Side-chain changes in a minibinder against a CULT domain-containing protein

The target was a CULT domain-containing protein from Rhodospirillales, possibly a single domain of it.

Target sequence: MLDTEQSDKNEVQEGQGDDRLFCAKCHATVTRQCFAIHRRGAHQHTVFNPAGHVFTVQCFIHAPGAGMLGRPSTQFSWFPGLAWRVALCVECGTHIGWEFSGPETFFGLIKLALTTSPNP

Starting binder sequence: MKREKLTKKEKEKVLKLIDKLEKIYAEDRFDMPAIKEITKKIHEIREIIKDIGKLKKYKLVSSENLKKFRKAVLKQ

Here is the predicted structure of the unmutated complex.
């Protein structure tokens, strides 16, 4: 256990690679890995909408690249007590997830709508 | 090469695309066909403005953002 902090001091924490997550379609920045959070015990959830579409949704506290449309709705919300709005990529309009709002606010983003690649 | 202004034809086309997006955004529900139309029209706008730095900064999702973008396009 000798000098664990000195080992950490030599690591480039802020410059250790780019943690941006991009829209898979247009590659605009949507969020960052450092904004990842846990909700309902997990960062990632497999969910269904009423039409039977399956989504793998990852939770983030911020999504600067997302734009929300429509009115908040509590119907069929995957996160009890929270209303949702459709979230689209602000640059290209691709469906990238939902904003969930109420006592708290966060973003459930579709894993396949995001990429770690800044270019196609 | 970067450009400073849209041509007259480009300005007219962008304004028509904004009108169509505003109509879609006025709806309360967004099914998958509506989302695809939004994506298509935003893509068309982005292709037209890609070389105009003043315009490409604008976000295009939401009625409020689209209203701000319209004002910027009208100043072209």
């Amino acid at each position: 256990m000798l000098d664990t902090e000195q080992s950490d001091k030599n690591e480039v924490q802020e410059g250790q690679g780019d943690d941006r997550l991009f829209c898979a379609k247009c590659h605009a920045t949507v969020t960052r890995q450092c904004f990842a959070i846990h909700r309902r015990g997990a960062h990632q959830h497999t969910v269904f909408n009423p039409a039977g579409h399956v989504f793998t949704v990852q939770c983030f506290i911020h999504a600067p690249g997302a734009g929300m449309l429509g009115r908040p709705s509590t119907q069929f919300s995957w996160f009890p007590g929270l209303a949702w709005r459709v979230a689209l990529c602000v640059e290209c309009g691709t469906h990238i997830g939902w904003e969930f709002s109420g006592p708290e606010t966060f973003f459930g983003l579709i894993k396949l709508a995001l990429t770690t690649s800044p270019n196609p | 090469m970067k450009r400073e202004k849209l041509t007259k034809k480009e300005k007219e086309k962008v304004l028509k695309l904004i009108d169509k997006l505003e109509k879609i955004y006025a709806e309360d529900r967004f099914d998958m066909p509506a989302i695809k139309e939004i994506t298509k029209k935003i893509h068309e706008i982005r292709e037209i403005i890609k070389d105009i730095g003043k315009l490409k900064k604008y976000k295009l999702v939401s009625s409020e953002n689209l209203k701000k973008f319209r004002k910027a396009v009208l100043k072209q």

All structures and effects on binding described here were computed, and none was measured.

The first round combined I35→Q, in the binder's second helix, with L60→W, in a loop, and predicted binding was greatly reduced. I35 had rested against the target's V86 and H95, while L60 had formed a backbone hydrogen bond with its V90. The variant could not be placed reliably on the target. A polar amide may have suited the V86 surface poorly, or tryptophan may have been too bulky, but the effects were not separated.

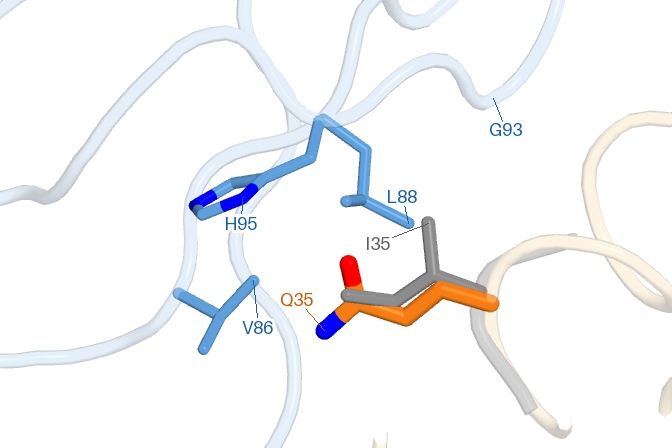
I35→Q laid onto the parent's pose near target V86, L88, G93 and H95, with the old side chain gray, the new one orange and target residues blue. Each close-up shows one of several predicted models, with close polar atoms joined by dashes; the text goes by what most predictions agree on, which may be fewer bonds.

Round two made T39→V in the second helix, a change expected to reduce affinity sharply. Threonine had hydrogen-bonded to the backbone of the target's G93. Valine has a similar shape without the hydroxyl, but no dependable model of the complex emerged to show whether that difference was responsible.

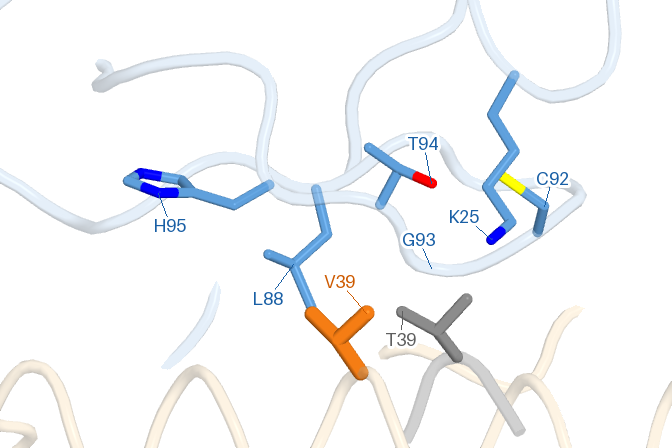
T39→V near target C92, G93, T94 and H95.

With T39→I in round three, predicted binding was essentially unchanged. Isoleucine gave up the hydrogen bond and instead lay against the target's G93 and T94. The added packing may have compensated, so the hydroxyl did not appear indispensable. The starting design remained the parent sequence.

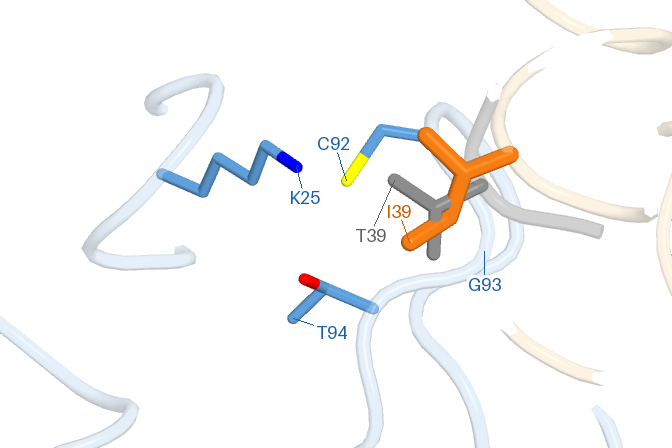
T39→I beside target C92, G93 and T94.

Round four paired I38→L, in the second helix, with V61→L, in a loop, and was expected to reduce affinity. I38 had packed against the target's L88, whereas leucine only grazed L69 and L88. L61 kept valine's contacts with target L88 and V90 but lost G67 and L69. Binder K59 also left V90, although M32 and H43 reached target H95 and K25. Both changes preserved hydrophobicity, suggesting that shape mattered at one or both positions.

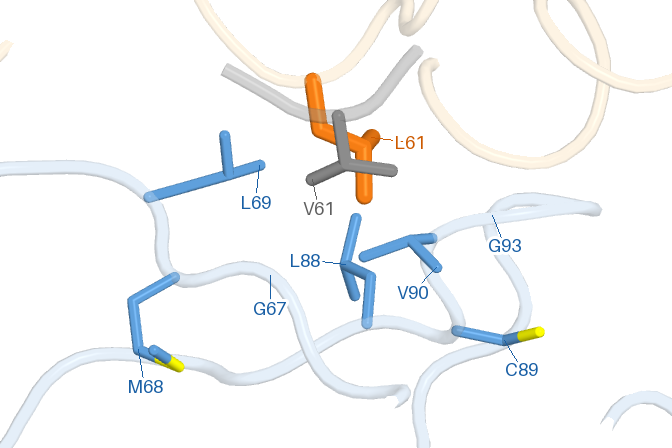
V61→L among target G67, L69, L88 and V90.

Predicted binding was reduced in round five, which introduced D28→W in a loop and I42→Y in the second helix. D28 had lain against the target's R71, and I42 against its C92. The variant's placement was uncertain, so either large aromatic ring, or the removal of a negative charge near arginine, could have been responsible.

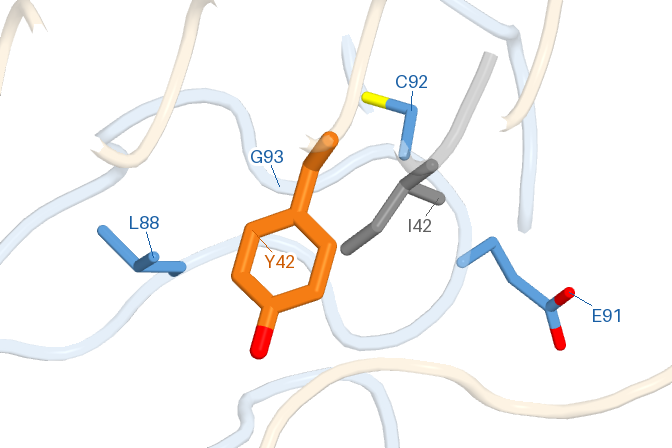
I42→Y near target L88, E91, C92 and G93.

In round six, V61→H improved predicted binding. Valine had touched the target's G67, L69, L88 and V90, while histidine settled on the strand residues G67 and M68. Elsewhere, binder M32 gained contact with target H53 and F55, and R46 formed a hydrogen bond to the backbone of V90. The benefit may therefore have come partly from a small reseating of the binder. This variant became the parent sequence.

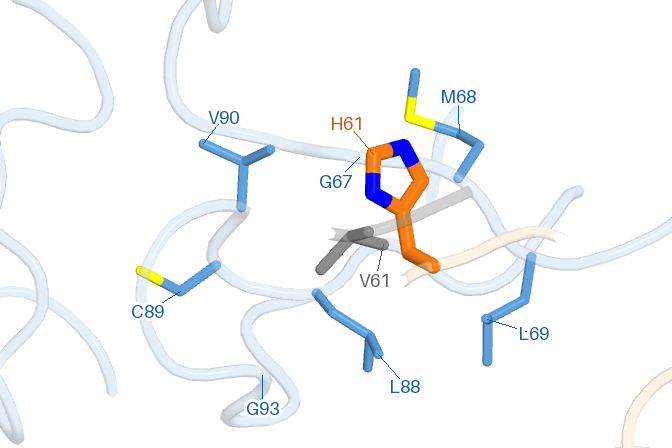
V61→H near target G67, M68, L69, L88 and V90.

The change in round seven, D28→L, was expected to reduce affinity substantially. In the parent sequence, aspartate formed a salt bridge with the target's R71 and a hydrogen bond to its backbone. Leucine made no lasting contact with the target. Although similar in size, it has neither a charge nor hydrogen-bonding side-chain atoms, which probably explained the loss.

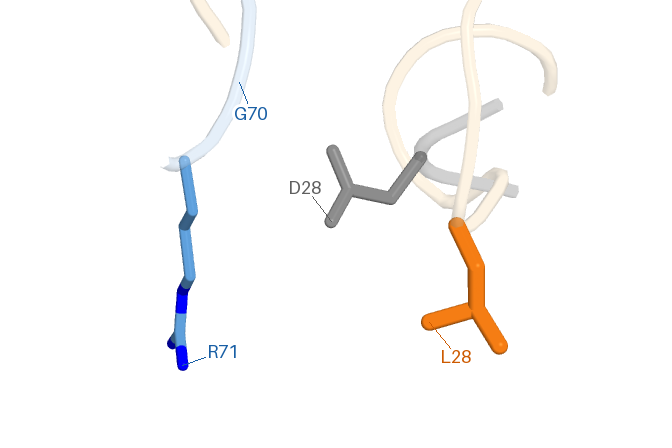
D28→L beside target G70 and R71.

Round eight tested I42→N, and predicted binding was much reduced. Isoleucine had sat against the target's G93, and the variant had no trustworthy bound arrangement. Asparagine may have been too polar for this contact, and it is also less favorable than isoleucine within a helix.

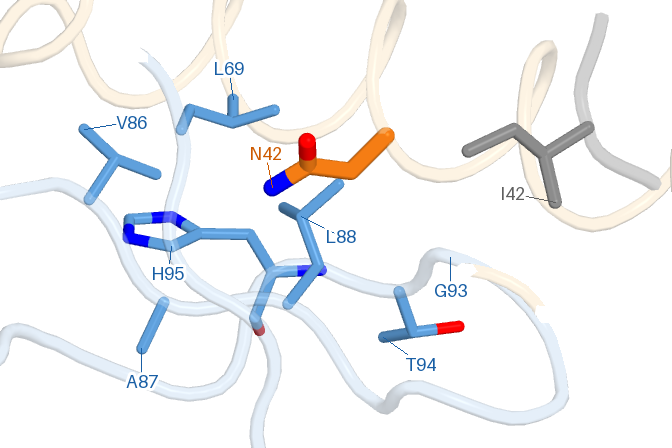
I42→N laid onto the parent's pose, with target L88, G93, T94 and H95.

The loop change K59→H, made in round nine, was expected to enhance affinity. Neither lysine nor histidine touched the target consistently in this comparison, so the contacts did not explain the gain. H59 joined H61 in the parent sequence.

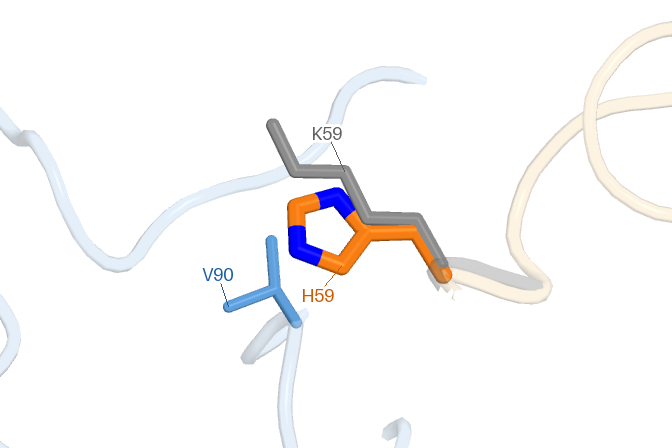
K59→H near target V90.

Round ten introduced R46→H in the second helix, and predicted binding was strongly reduced. Arginine had hydrogen-bonded to the backbone of the target's V90 and E91, whereas histidine only brushed E91. The hydrogen bond from binder D28 to R71 and the packing of I42 on C92 also disappeared. Histidine probably lacked the reach and the arrangement of donors that let arginine hold this target loop.

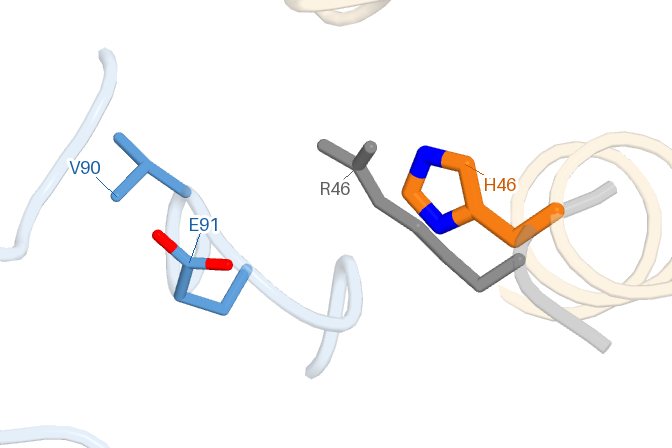
R46→H beside target V90 and E91.

A large reduction in affinity was expected from H43→P in round eleven. Histidine had made only glancing contact with the target's C92, yet the variant could not be positioned with confidence. Proline lacks the backbone NH used in helical hydrogen bonding, so it may have distorted the second helix, which carried binder I42 and R46.

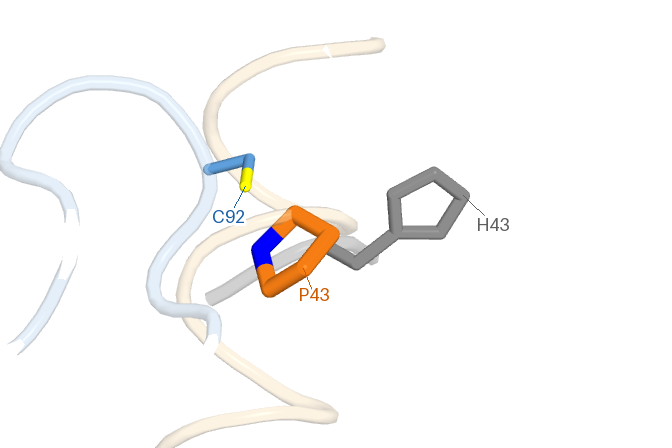
H43→P near target C92.

Round twelve combined the loop changes F30→Y and H61→F, which greatly reduced predicted binding. F30 had packed against the target's L69 and G70. Tyrosine kept G70, exchanged L69 for W84 and hydrogen-bonded to the backbone of R71, while binder D28 lost its own bond there. F61 kept target G67 but left M68 for L88, C89, V90 and G93, and binder M32 reached H95. These new contacts brought no net benefit, perhaps because one of the rings shifted the fit.

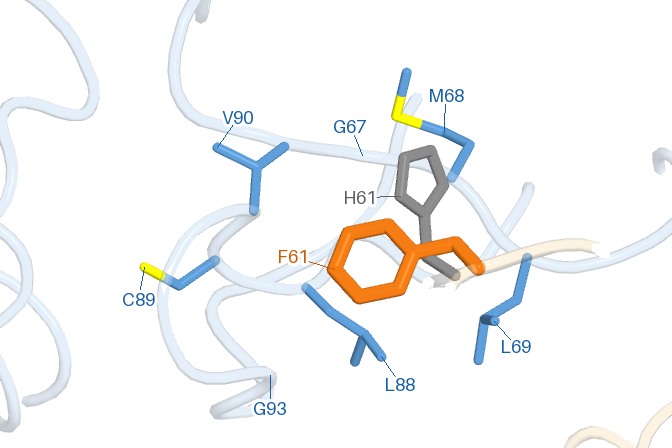
H61→F among target G67, M68, L88, C89, V90 and G93.

After I42→M in round thirteen, predicted binding was about the same. Methionine covered the target's C92 and G93 as isoleucine had, and binder M32 and H43 gained contacts with target H95 and K25. Together with the asparagine result, this suggested a preference for a nonpolar side chain, with some freedom in shape. The parent sequence kept I42.

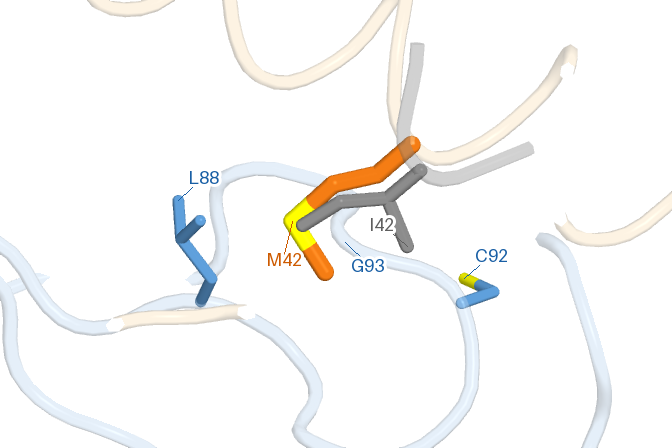
I42→M beside target L88, C92 and G93.

Round fourteen made I35→V and T39→S together, and predicted binding was improved. Valine preserved the packing on the target's V86 and H95. Serine retained the hydrogen bond to the G93 backbone without threonine's packing there, and binder M32 gained contact with H95. Each change removed a methyl group, possibly letting the helix sit more comfortably, though neither could be credited alone. Both were carried forward.

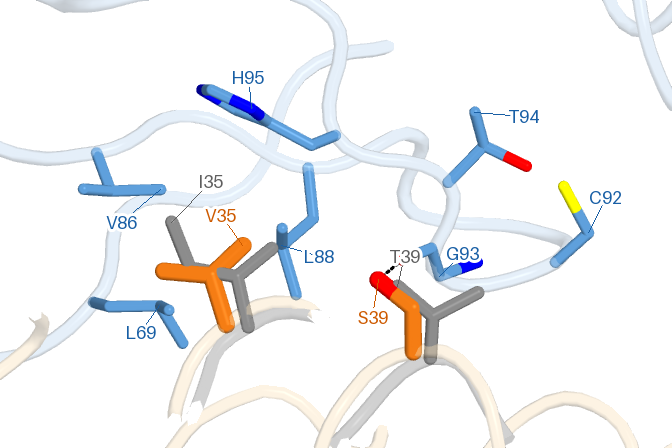
I35→V and T39→S facing target V86, L88, G93 and H95.

In round fifteen, V35→I with S39→K was expected to reduce affinity severely. V35 had touched the target's V86 and H95, and S39 had bonded to its G93 backbone, but the variant yielded no reliable complex. Since earlier parent sequences had accommodated I35, the long, charged lysine was the likelier cause, although it was not tested alone.

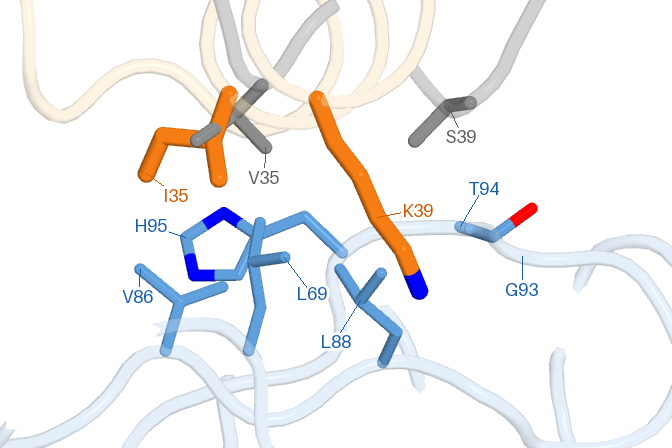
V35→I and S39→K near target V86, G93, T94 and H95.

Round sixteen paired F30→Y with the loop change S62→T and left predicted binding roughly unchanged. Tyrosine lay on the target's L69 and G70 like phenylalanine, and threonine lightly touched M68 where serine had made no stable contact. Binder Y25 left L69, and D28 lost its hydrogen bond to the R71 backbone. The tolerance of Y30 here pointed toward H61→F as the problem in round twelve, though the backgrounds differed. Neither change was kept.

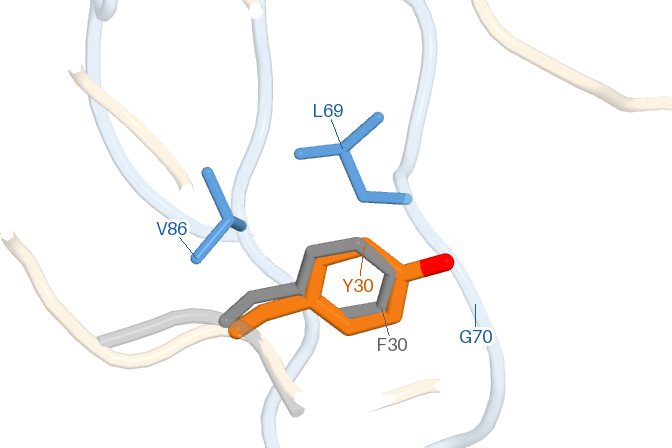
F30→Y beside target L69, G70 and V86.

The best design came from round fourteen and carried I35→V, T39→S, K59→H and V61→H. Its interface was modelled with confidence, and its predicted binding was greatly improved over the start.

Final binder sequence: MKREKLTKKEKEKVLKLIDKLEKIYAEDRFDMPAVKEISKKIHEIREIIKDIGKLKKYHLHSSENLKKFRKAVLKQ

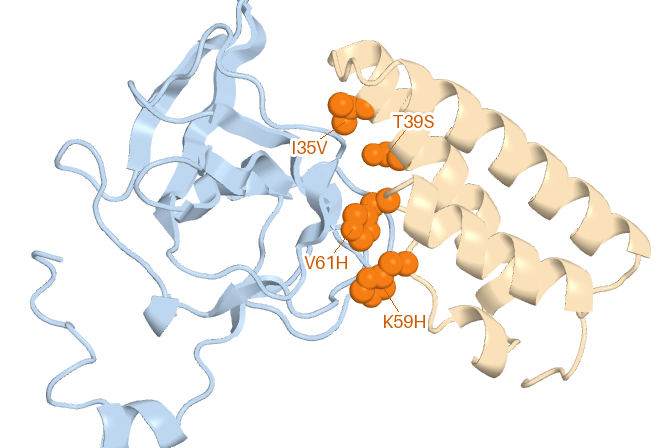
The final complex, with the target pale blue, the binder pale orange and the side chains that differ from the start as orange spheres.

Overall, the predictions favored nonpolar packing combined with polar contacts to the target's loops. On the polar side, they favored an aspartate at binder position 28 to meet target R71, and an arginine at 46 to reach the backbone of V90 and E91. The packing came from aromatic Y25 and F30 around target L69 and G70, M32 on H53, F55 and H95, and isoleucine or methionine at 42 against G93. The best combination at 35 and 39 was small, with valine on target V86 and H95 and serine bonding to G93, although isoleucine was tolerated at each position in earlier designs. Histidine was preferred at 61, against target G67, and at 59, which touched V90 in the final model.

The predictions disfavored leucine at binder position 28, valine at 39, asparagine at 42, proline at 43 and histidine at 46. They argued less directly against Q35, L38, K39, L61, F61 and large aromatics at 28, 42 and 60, since each was seen only alongside another change.